# Reshaping a minibinder against Sm D2

The target is a eukaryotic protein, probable small nuclear ribonucleoprotein Sm D2.

Target sequence: MSRMNDETMEDKPDDSNGPLSILMDSVNNNTQVLINVRNNKKLLGRVRAFDRHCNMVLENVKEIWTEVPKTAKGKKKAKPINKDRFISKMFLRGDSVILVLKNPLGAPPQAN

Starting binder sequence: DDDDDDSDPEFAIFIRLENPEGQAILKKAIRKIRKKGVPVTPRTIRRYLLKALAKDKEFQAFLKAFASNGKAAEALKQMKKAAQ

A model of the two together, with the target as the first chain:
Amino acid sequence: MSRMNDETMEDKPDDSNGPLSILMDSVNNNTQVLINVRNNKKLLGRVRAFDRHCNMVLENVKEIWTEVPKTAKGKKKAKPINKDRFISKMFLRGDSVILVLKNPLGAPPQAN
Amino acid sequence: DDDDDDSDPEFAIFIRLENPEGQAILKKAIRKIRKKGVPVTPRTIRRYLLKALAKDKEFQAFLKAFASNGKAAEALKQMKKAAQ
Repeated sequence: MSRMNDETMEDKPDDSNGPLSILMDSVNNNTQVLINVRNNKKLLGRVRAFDRHCNMVLENVKEIWTEVPKTAKGKKKAKPINKDRFISKMFLRGDSVILVLKNPLGAPPQAN
Repeated sequence: DDDDDDSDPEFAIFIRLENPEGQAILKKAIRKIRKKGVPVTPRTIRRYLLKALAKDKEFQAFLKAFASNGKAAEALKQMKKAAQ
């Protein structure tokens, strides 16, 4: 581990010990991440590629959001409905990312 | 395994501070941690965020709707443990 390639490339992601390690772990170990996005959606998927700005290519994404139905039923406050859809592959701009959490639903990774 | 420290981040989490929403989350976390008299460190911030997320009713409902019942309950338990 400490004997990595002696690379110091300027544009290499800082993935060894920083918050981006969650993304690197997803790429290396096929683990899922949960991402809160600024458009009030959550994405659950795995990271195929990323950079130091958190731009990402995600795969097998479940996109989840809520909608308030627009009805003429006369109810003053409509109940929000949870919606989801599957996206096989997508690009996510890093500037839209609020929070990234290692998938709480996954099995713990095996100890190495 | 009796002198394990938690260098293994089972519930790793981070916030993007370039967004106003992320900045607001961090500011709230710091304010709450300081109110309790706890030092503000990356570790204490992480613990607060995991605790707050595990208690959040919308997040709990998300886990229950998205996963099998056993996995959601297990995940919430592990998050609360990690927030200790």

Every structure and binding effect described here is computed rather than measured.

## The binder's strand and its flanking loops

The first variant combines p.Asp3Tyr and p.Arg16Asn, and its predicted interaction with the target benefits. Binder Arg16, just past the strand, hydrogen-bonds to the backbone of target His53 and Gly94 and lies against Cys54. The shorter asparagine gives up His53 and Cys54, but keeps the Gly94 bond, adds one to the backbone of target Val97 and preserves the main-chain pairing with target Ile98. A compact amide may suit this exposed backbone, and position 3 makes no lasting contact, though neither change is tested alone. Both enter the baseline, the best design so far, on which each new variant is built.

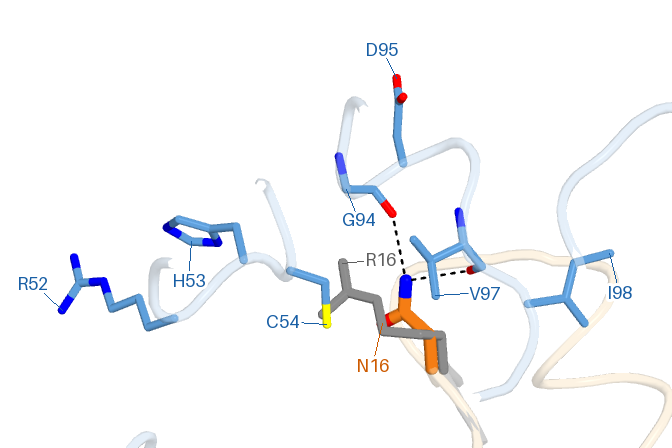
The p.Arg16Asn change, with the old side chain gray, the new one orange and target residues blue, including His53, Gly94, Val97 and Ile98. Here and below, any dashes link polar atoms that lie close in one sampled model; only those that persist from model to model count as bonds in the text.

Together, p.Ile13Lys, p.Glu58Lys and p.Phe66Tyr push predicted binding sharply downward. No reliable complex emerges, so only the old contacts offer clues. Binder Ile13 rests on target Leu99 and Leu101, where burying a charge is likely costly. A lysine at 58 might also repel target Lys42, while Tyr66 adds a hydroxyl to a ring that lay against target Ile64. The baseline stays.

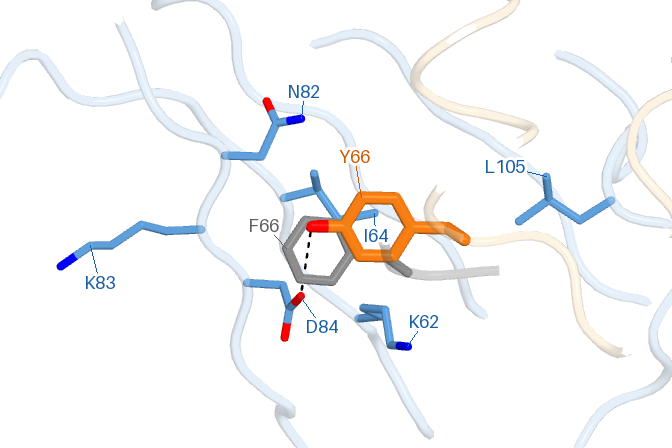
The p.Phe66Tyr site with target Lys62, Ile64, Asp84 and Leu105.

For the variant with p.Phe14Leu and p.Glu74Arg, binding is predicted to improve. On the binder's strand, leucine retains the ring's contacts with target Pro19, Leu20 and Val100, and the backbone bond to Val100, letting go only of Cys54. Nearby, binder Glu18 gains a hydrogen bond to target His53. An aliphatic side chain appears sufficient here, although Arg74, with no steady partner on the target, could contribute indirectly. Both changes carry forward.

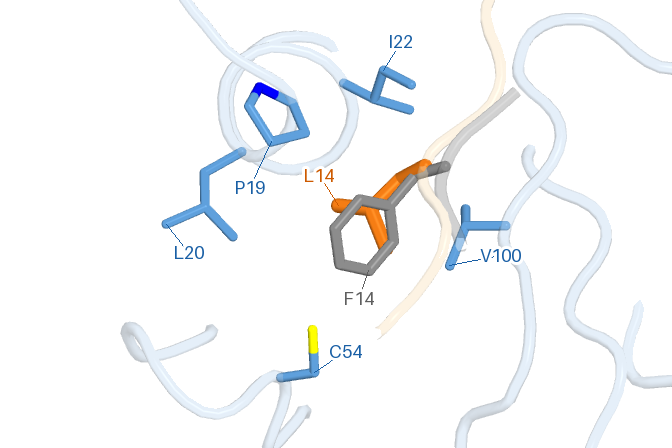
The p.Phe14Leu change beside target Pro19, Leu20, Cys54 and Val100.

With p.Phe11Val and p.Ile15Ala, the modelled interaction suffers. Binder Phe11 spreads over target Leu101, Asn103, Pro104 and Gly106, a stretch that valine only grazes. Position 15 is marginal to the interface with either side chain, while binder Leu14 loses target Leu20. Removing the broad ring is a plausible cause, and the variant is set aside.

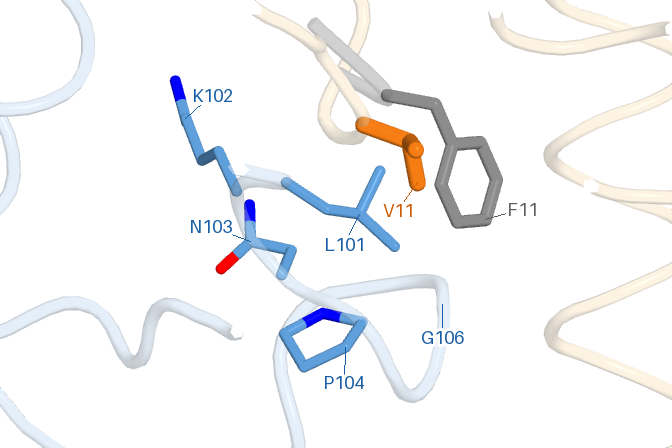
The p.Phe11Val change with target Leu101, Asn103, Pro104 and Gly106.

## The polar rim and the nonpolar centre

Basically, p.Glu10Lys with p.Glu58Leu moves predicted binding almost nowhere. Binder Glu10 loses its salt bridge to target Lys102, and Glu58, in helix 3, loses its bridge to target Lys42, while binder Phe66 gains contact with target Ile64. These ion pairs seem to add little, as is common where water competes for the charges. The baseline is unchanged.

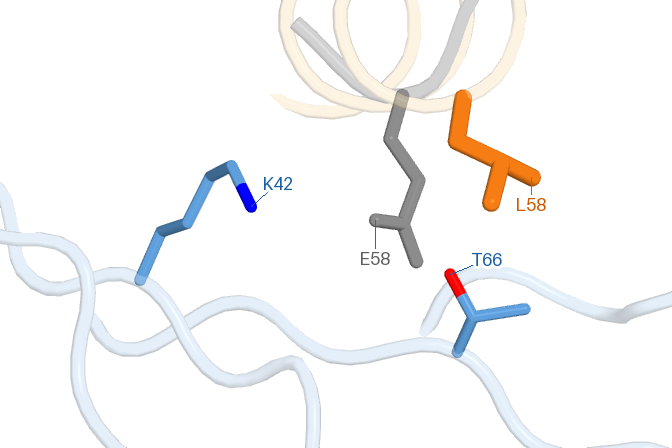
The p.Glu58Leu change near target Lys42 and Thr66.

For the p.Ile15Phe and p.Phe59Pro variant, computed binding deteriorates severely, and the binder cannot be placed with confidence. In the baseline, binder Phe59 sits against target Leu34 and Leu101. Proline removes that ring and, lacking a backbone NH, probably disturbs helix 3. The added bulk at position 15 could also crowd the strand. Neither change is kept.

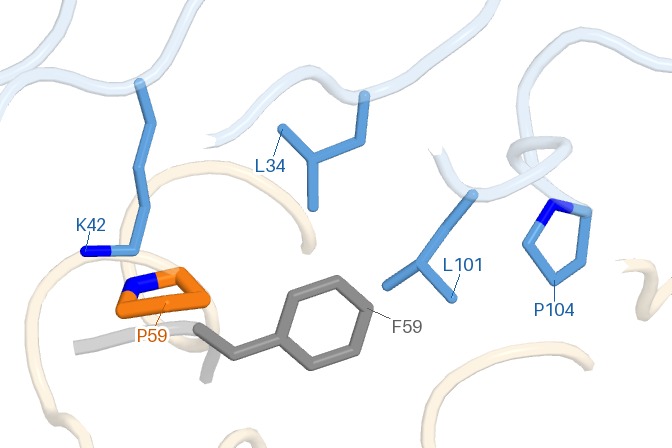
The p.Phe59Pro site with target Leu34, Lys42, Leu101 and Pro104.

The predicted interaction between the target and the p.Asn19Met and p.Gln78Tyr variant is essentially unaffected. Binder Asn19 and Gln78 lose their hydrogen bonds to the backbone of target Asp95 and Ala107, respectively. Tyr78 finds no steady partner, but Met19 lies along target Arg38, Asp95 and Ser96, and binder Glu21 forms a salt bridge with that arginine. Gains and losses may cancel, and the baseline stands.

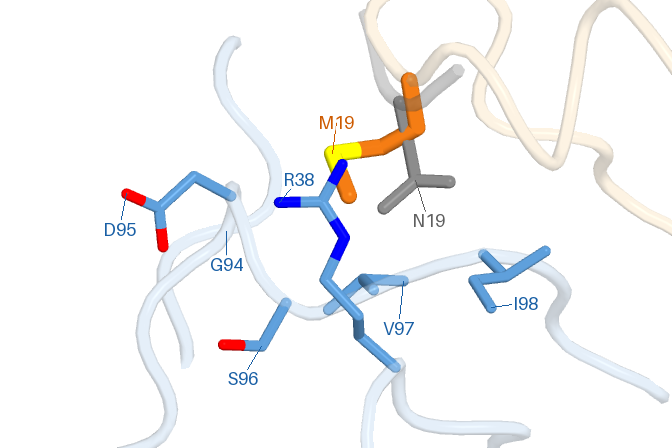
The p.Asn19Met change among target Arg38, Asp95, Ser96 and Val97.

Pairing p.Leu14Tyr with p.Leu53Val pushes modelled binding neither up nor down to any real degree. Binder Tyr14 still meets target Pro19 and Val100 and keeps the backbone bond, though it loses target Leu20. In helix 2, the shorter Val53 only brushes target Leu101. Position 14 appears to accept several sizeable side chains while the strand pairing holds. The variant is not adopted.

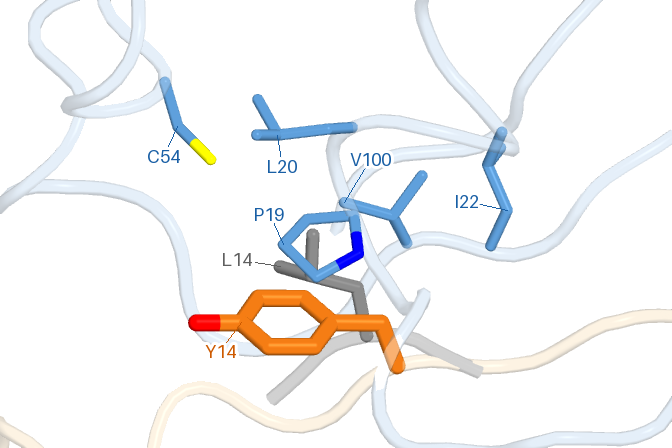
The p.Leu14Tyr change beside target Pro19, Leu20 and Val100.

For the variant carrying p.Glu10Gln, p.Glu21Tyr and p.Glu58Tyr, binding is expected to deteriorate greatly. The model gives no trustworthy arrangement of the pair. The binder has already tolerated losing its bridges to target Lys102 and Lys42, so suspicion falls more on the bulky tyrosines, one of which replaces Glu21 against target Ile98. The contacts cannot settle the cause, and the baseline remains.

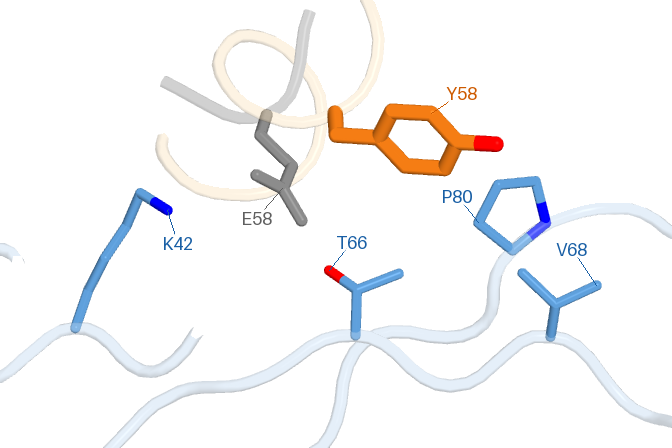
The p.Glu58Tyr site with target Lys42, Thr66, Val68 and Pro80.

With p.Ala61Gly and p.Met79Phe, the predicted interaction suffers heavily. The contacts hardly explain this: binder Phe79 meets target Leu101 more fully than methionine does, position 61 loses only a glancing touch on target Asn82, and binder Phe66 shifts from target Leu44 to Ile64. Glycine may loosen helix 3, or the new ring may strain the binder's core. Both changes are dropped.

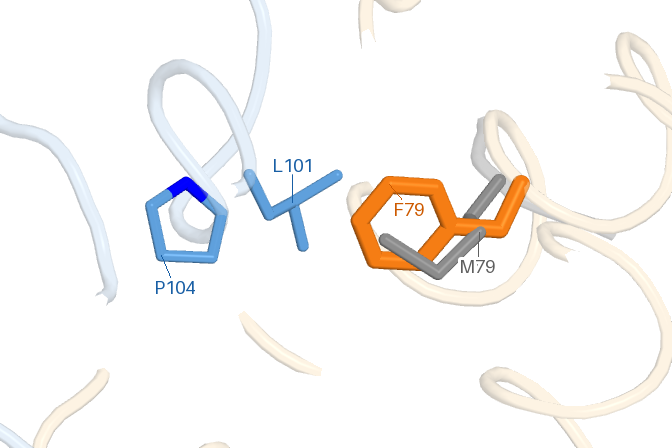
The p.Met79Phe change next to target Leu101 and Pro104.

## Helix 3 and the paired strands

In combination, p.Ala12Val and p.Phe66Tyr push computed binding downward. Binder Val12 keeps alanine's contacts with target Ile22 and Lys102. Tyr66 hydrogen-bonds to target Asp84 and meets Ile64, but leaves target Leu44 and Leu105. The new bond may not repay the cost of a hydroxyl in partly nonpolar surroundings, or valine may fit less comfortably on the strand. The baseline is retained.

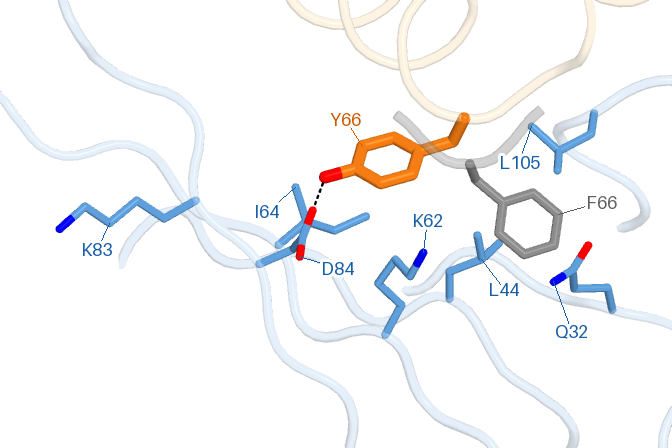
The p.Phe66Tyr change among target Leu44, Lys62, Ile64, Asp84 and Leu105.

For the p.Ile13Thr and p.Asp56Tyr variant, predicted binding deteriorates steeply, leaving no dependable model of the complex. Binder Asp56 sits in a loop without a steady target contact, whereas Ile13 covers target Leu99 and Leu101. Threonine is branched like isoleucine but smaller and polar, so the likelier explanation is that these leucines need a hydrocarbon partner. The variant is discarded.

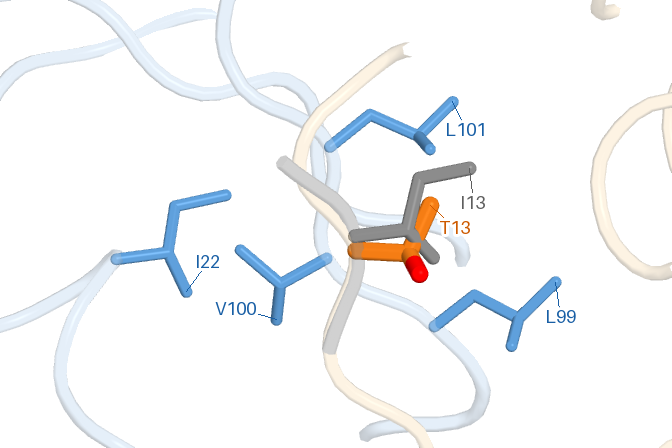
The p.Ile13Thr site with target Ile22, Leu99, Val100 and Leu101.

The modelled interaction between the target and the p.Asp1Ser, p.Ile15Val and p.Ala65Lys variant benefits. Binder Ala65 only skims target Lys62, but lysine reaches from helix 3 to form a salt bridge with target Asp84. Along the same helix, Phe62 and Leu63 gain contact with target Leu105, while Phe66 trades that leucine for target Ile64. Binder Ser1 makes no lasting contact and Val15 very little, so Lys65 is the most visible candidate, though it is not isolated. All three join the baseline.

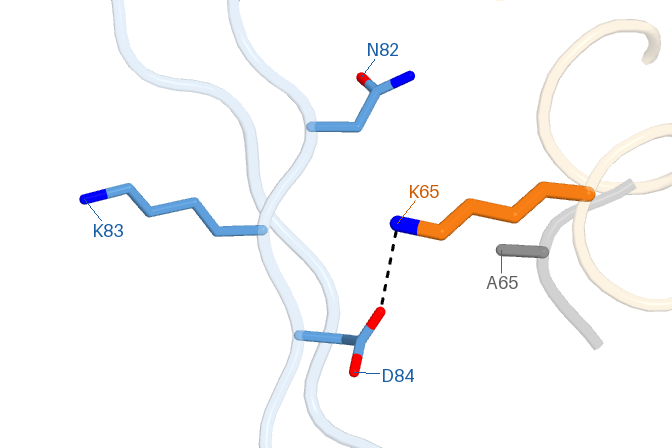
The p.Ala65Lys change near target Asn82, Lys83 and Asp84.

Basically, p.Phe11Ile with p.Phe66Arg drives predicted binding downward. Binder Arg66 forms a salt bridge with target Asp84, but Lys65 loses its own, and the arginine brings a positive charge close to target Lys62. Meanwhile, binder position 11 shifts from target Gly106 to Leu101 and Asn103, and binder Ile13 slips off Leu101. Exchanging one bridge for another at the price of repulsion may explain part of the loss. Neither change carries forward.

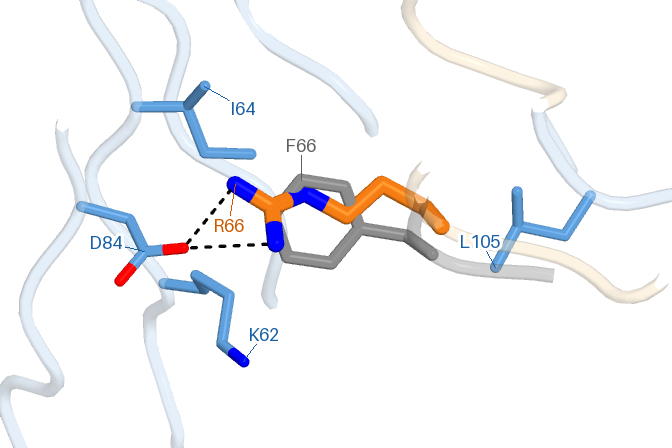
The p.Phe66Arg change with target Lys62, Ile64, Asp84 and Leu105.

## Around the target's C-terminal strand and tail

For the p.Glu10Pro and p.Lys71Arg variant, computed binding improves. Both original residues make only faint contact. Binder Pro10 now nestles against target Asn103, Gly106 and Ala107, with a hydrogen bond from its backbone to Asn103, and neighbouring Phe11 regains target Leu101, Asn103 and Pro104. From helix 4, Arg71 lies on target Leu105 and hydrogen-bonds to its backbone. Proline may stiffen the binder's loop in a useful shape while arginine helps hold the target's tail. The pair enters the baseline.

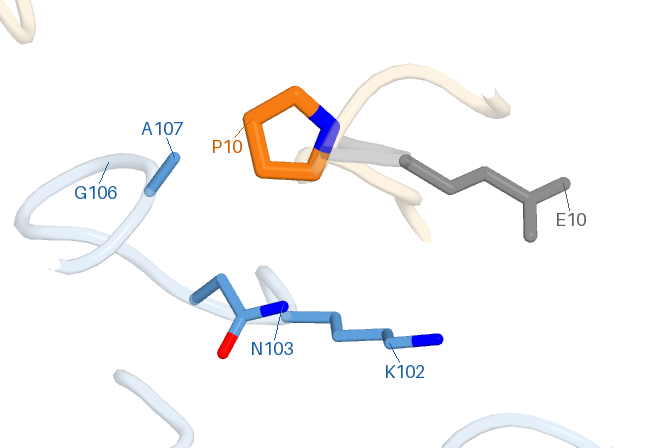
The p.Glu10Pro change beside target Lys102, Asn103, Gly106 and Ala107.

With p.Ile13Val and p.Pro42Arg, the predicted interaction is largely unaffected. Binder Val13 keeps target Leu99 but no longer reaches Leu101, and Arg42, in helix 2, bonds to the backbone of target Asn17. Valine is close to threonine in size, so the contrast with that variant suggests that polarity matters more than a little lost bulk at position 13. The baseline stays.

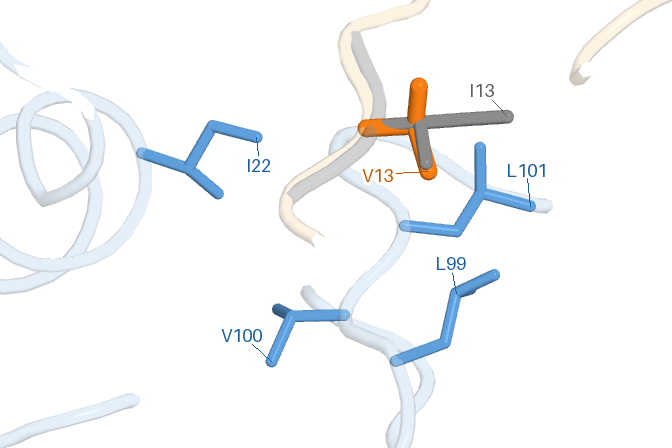
The p.Ile13Val change with target Ile22, Leu99, Val100 and Leu101.

Combining p.Pro42Arg with p.Phe62Met leaves expected binding about where it is. Binder Met62 retains the ring's contacts with target Leu34, Ile64 and Leu105 but loses Leu44 and Pro104, so a flexible nonpolar chain seems an adequate substitute. Binder Arg42 now rests on target Pro13, and its change of partner hints that it has no fixed role. This variant is also passed over.

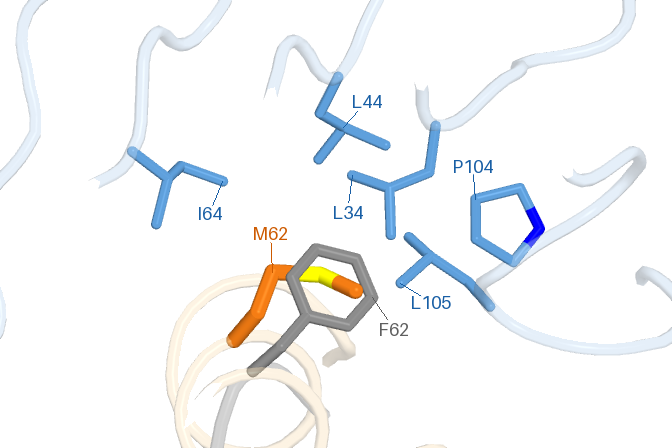
The p.Phe62Met change among target Leu34, Leu44, Ile64, Pro104 and Leu105.

For the p.Pro10Gln and p.Glu18His variant, binding is predicted to deteriorate. Binder Gln10 merely grazes target Asn103, Gly106 and Ala107 and lacks the backbone bond to Asn103. At the other end of the strand, His18 loses glutamate's hydrogen bond and packing with target His53. Either loss could be responsible, and a new backbone bond between binder Phe11 and target Lys102 apparently does not compensate. The baseline holds.

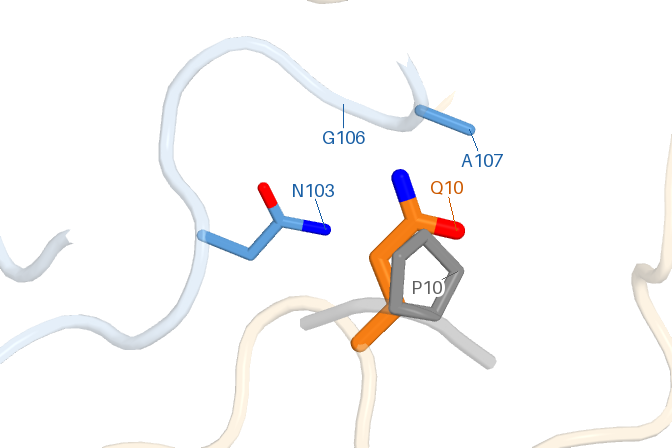
The p.Pro10Gln change beside target Asn103, Gly106 and Ala107.

The computed interaction between the target and the p.Phe11Ile and p.Leu63Asn variant suffers badly, and the binder's position becomes uncertain. In the baseline, binder Phe11 covers target Leu101, Asn103, Pro104 and Gly106, and binder Leu63 meets target Leu105. An earlier variant with Ile11 still gives a defined complex, which points tentatively to Asn63, a polar residue facing a leucine and a poor helix former. Neither change is kept.

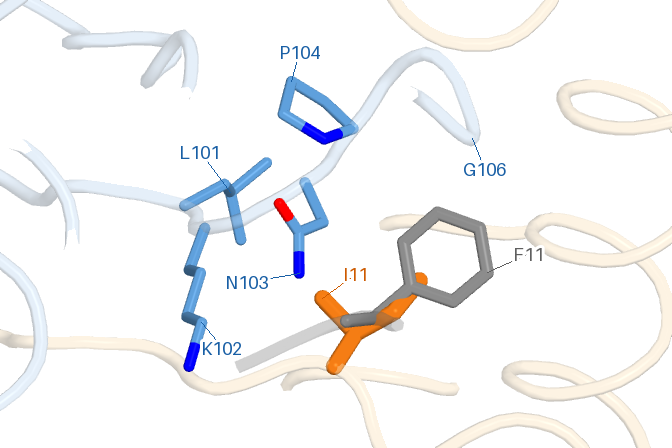
The p.Phe11Ile site with target Leu101, Asn103, Pro104 and Gly106.

## The interface as a whole

The best design carries p.Asp1Ser, p.Asp3Tyr, p.Glu10Pro, p.Phe14Leu, p.Ile15Val, p.Arg16Asn, p.Ala65Lys, p.Lys71Arg and p.Glu74Arg. Its predicted binding is far better than that of the starting design, and its interface is modelled with confidence.

Final binder sequence: SDYDDDSDPPFAILVNLENPEGQAILKKAIRKIRKKGVPVTPRTIRRYLLKALAKDKEFQAFLKKFASNGRAARALKQMKKAAQ

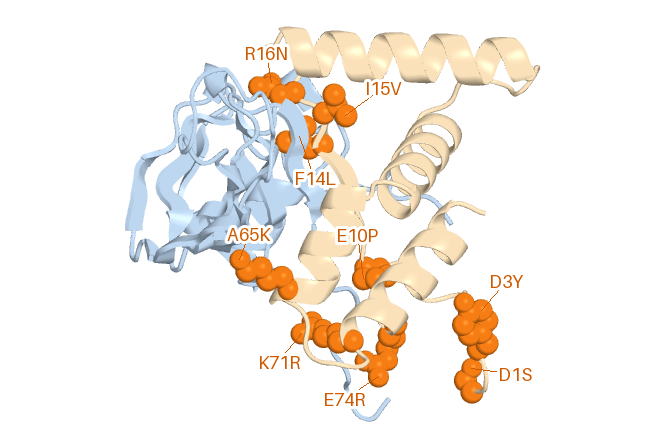
The whole final complex, with the target pale blue, the binder pale orange and the side chains that differ from the start as orange spheres.

The predictions favor a binder whose backbone at positions 12, 14 and 16 pairs with target Lys102, Val100 and Ile98. Because changes always come in groups, the preferences at single positions are inferences. Along this stretch of the binder they are proline at 10, a broad ring at 11, alanine at 12, isoleucine or valine at 13, and leucine at 14, where a ring is also tolerated. Beyond the strand, binder Asn16 and Glu18 offer hydrogen bonds to the target's backbone and to its His53.

On helix 3, the favored pattern is nonpolar side chains at 59, 62, 63 and 66, covering target Leu34, Leu44, Ile64, Leu101 and Leu105. Positive charges fit at the border, with binder Lys65 facing target Asp84 and binder Arg71 reaching the backbone of target Leu105. Salt bridges to target Lys42 and Lys102 appear dispensable.

The predictions disfavor polar or charged residues at binder positions 13, 63 and 66, even where a new bond forms at 66. They also argue against smaller branched side chains at 11, proline or glycine within helix 3, and tyrosines placed together at 21 and 58.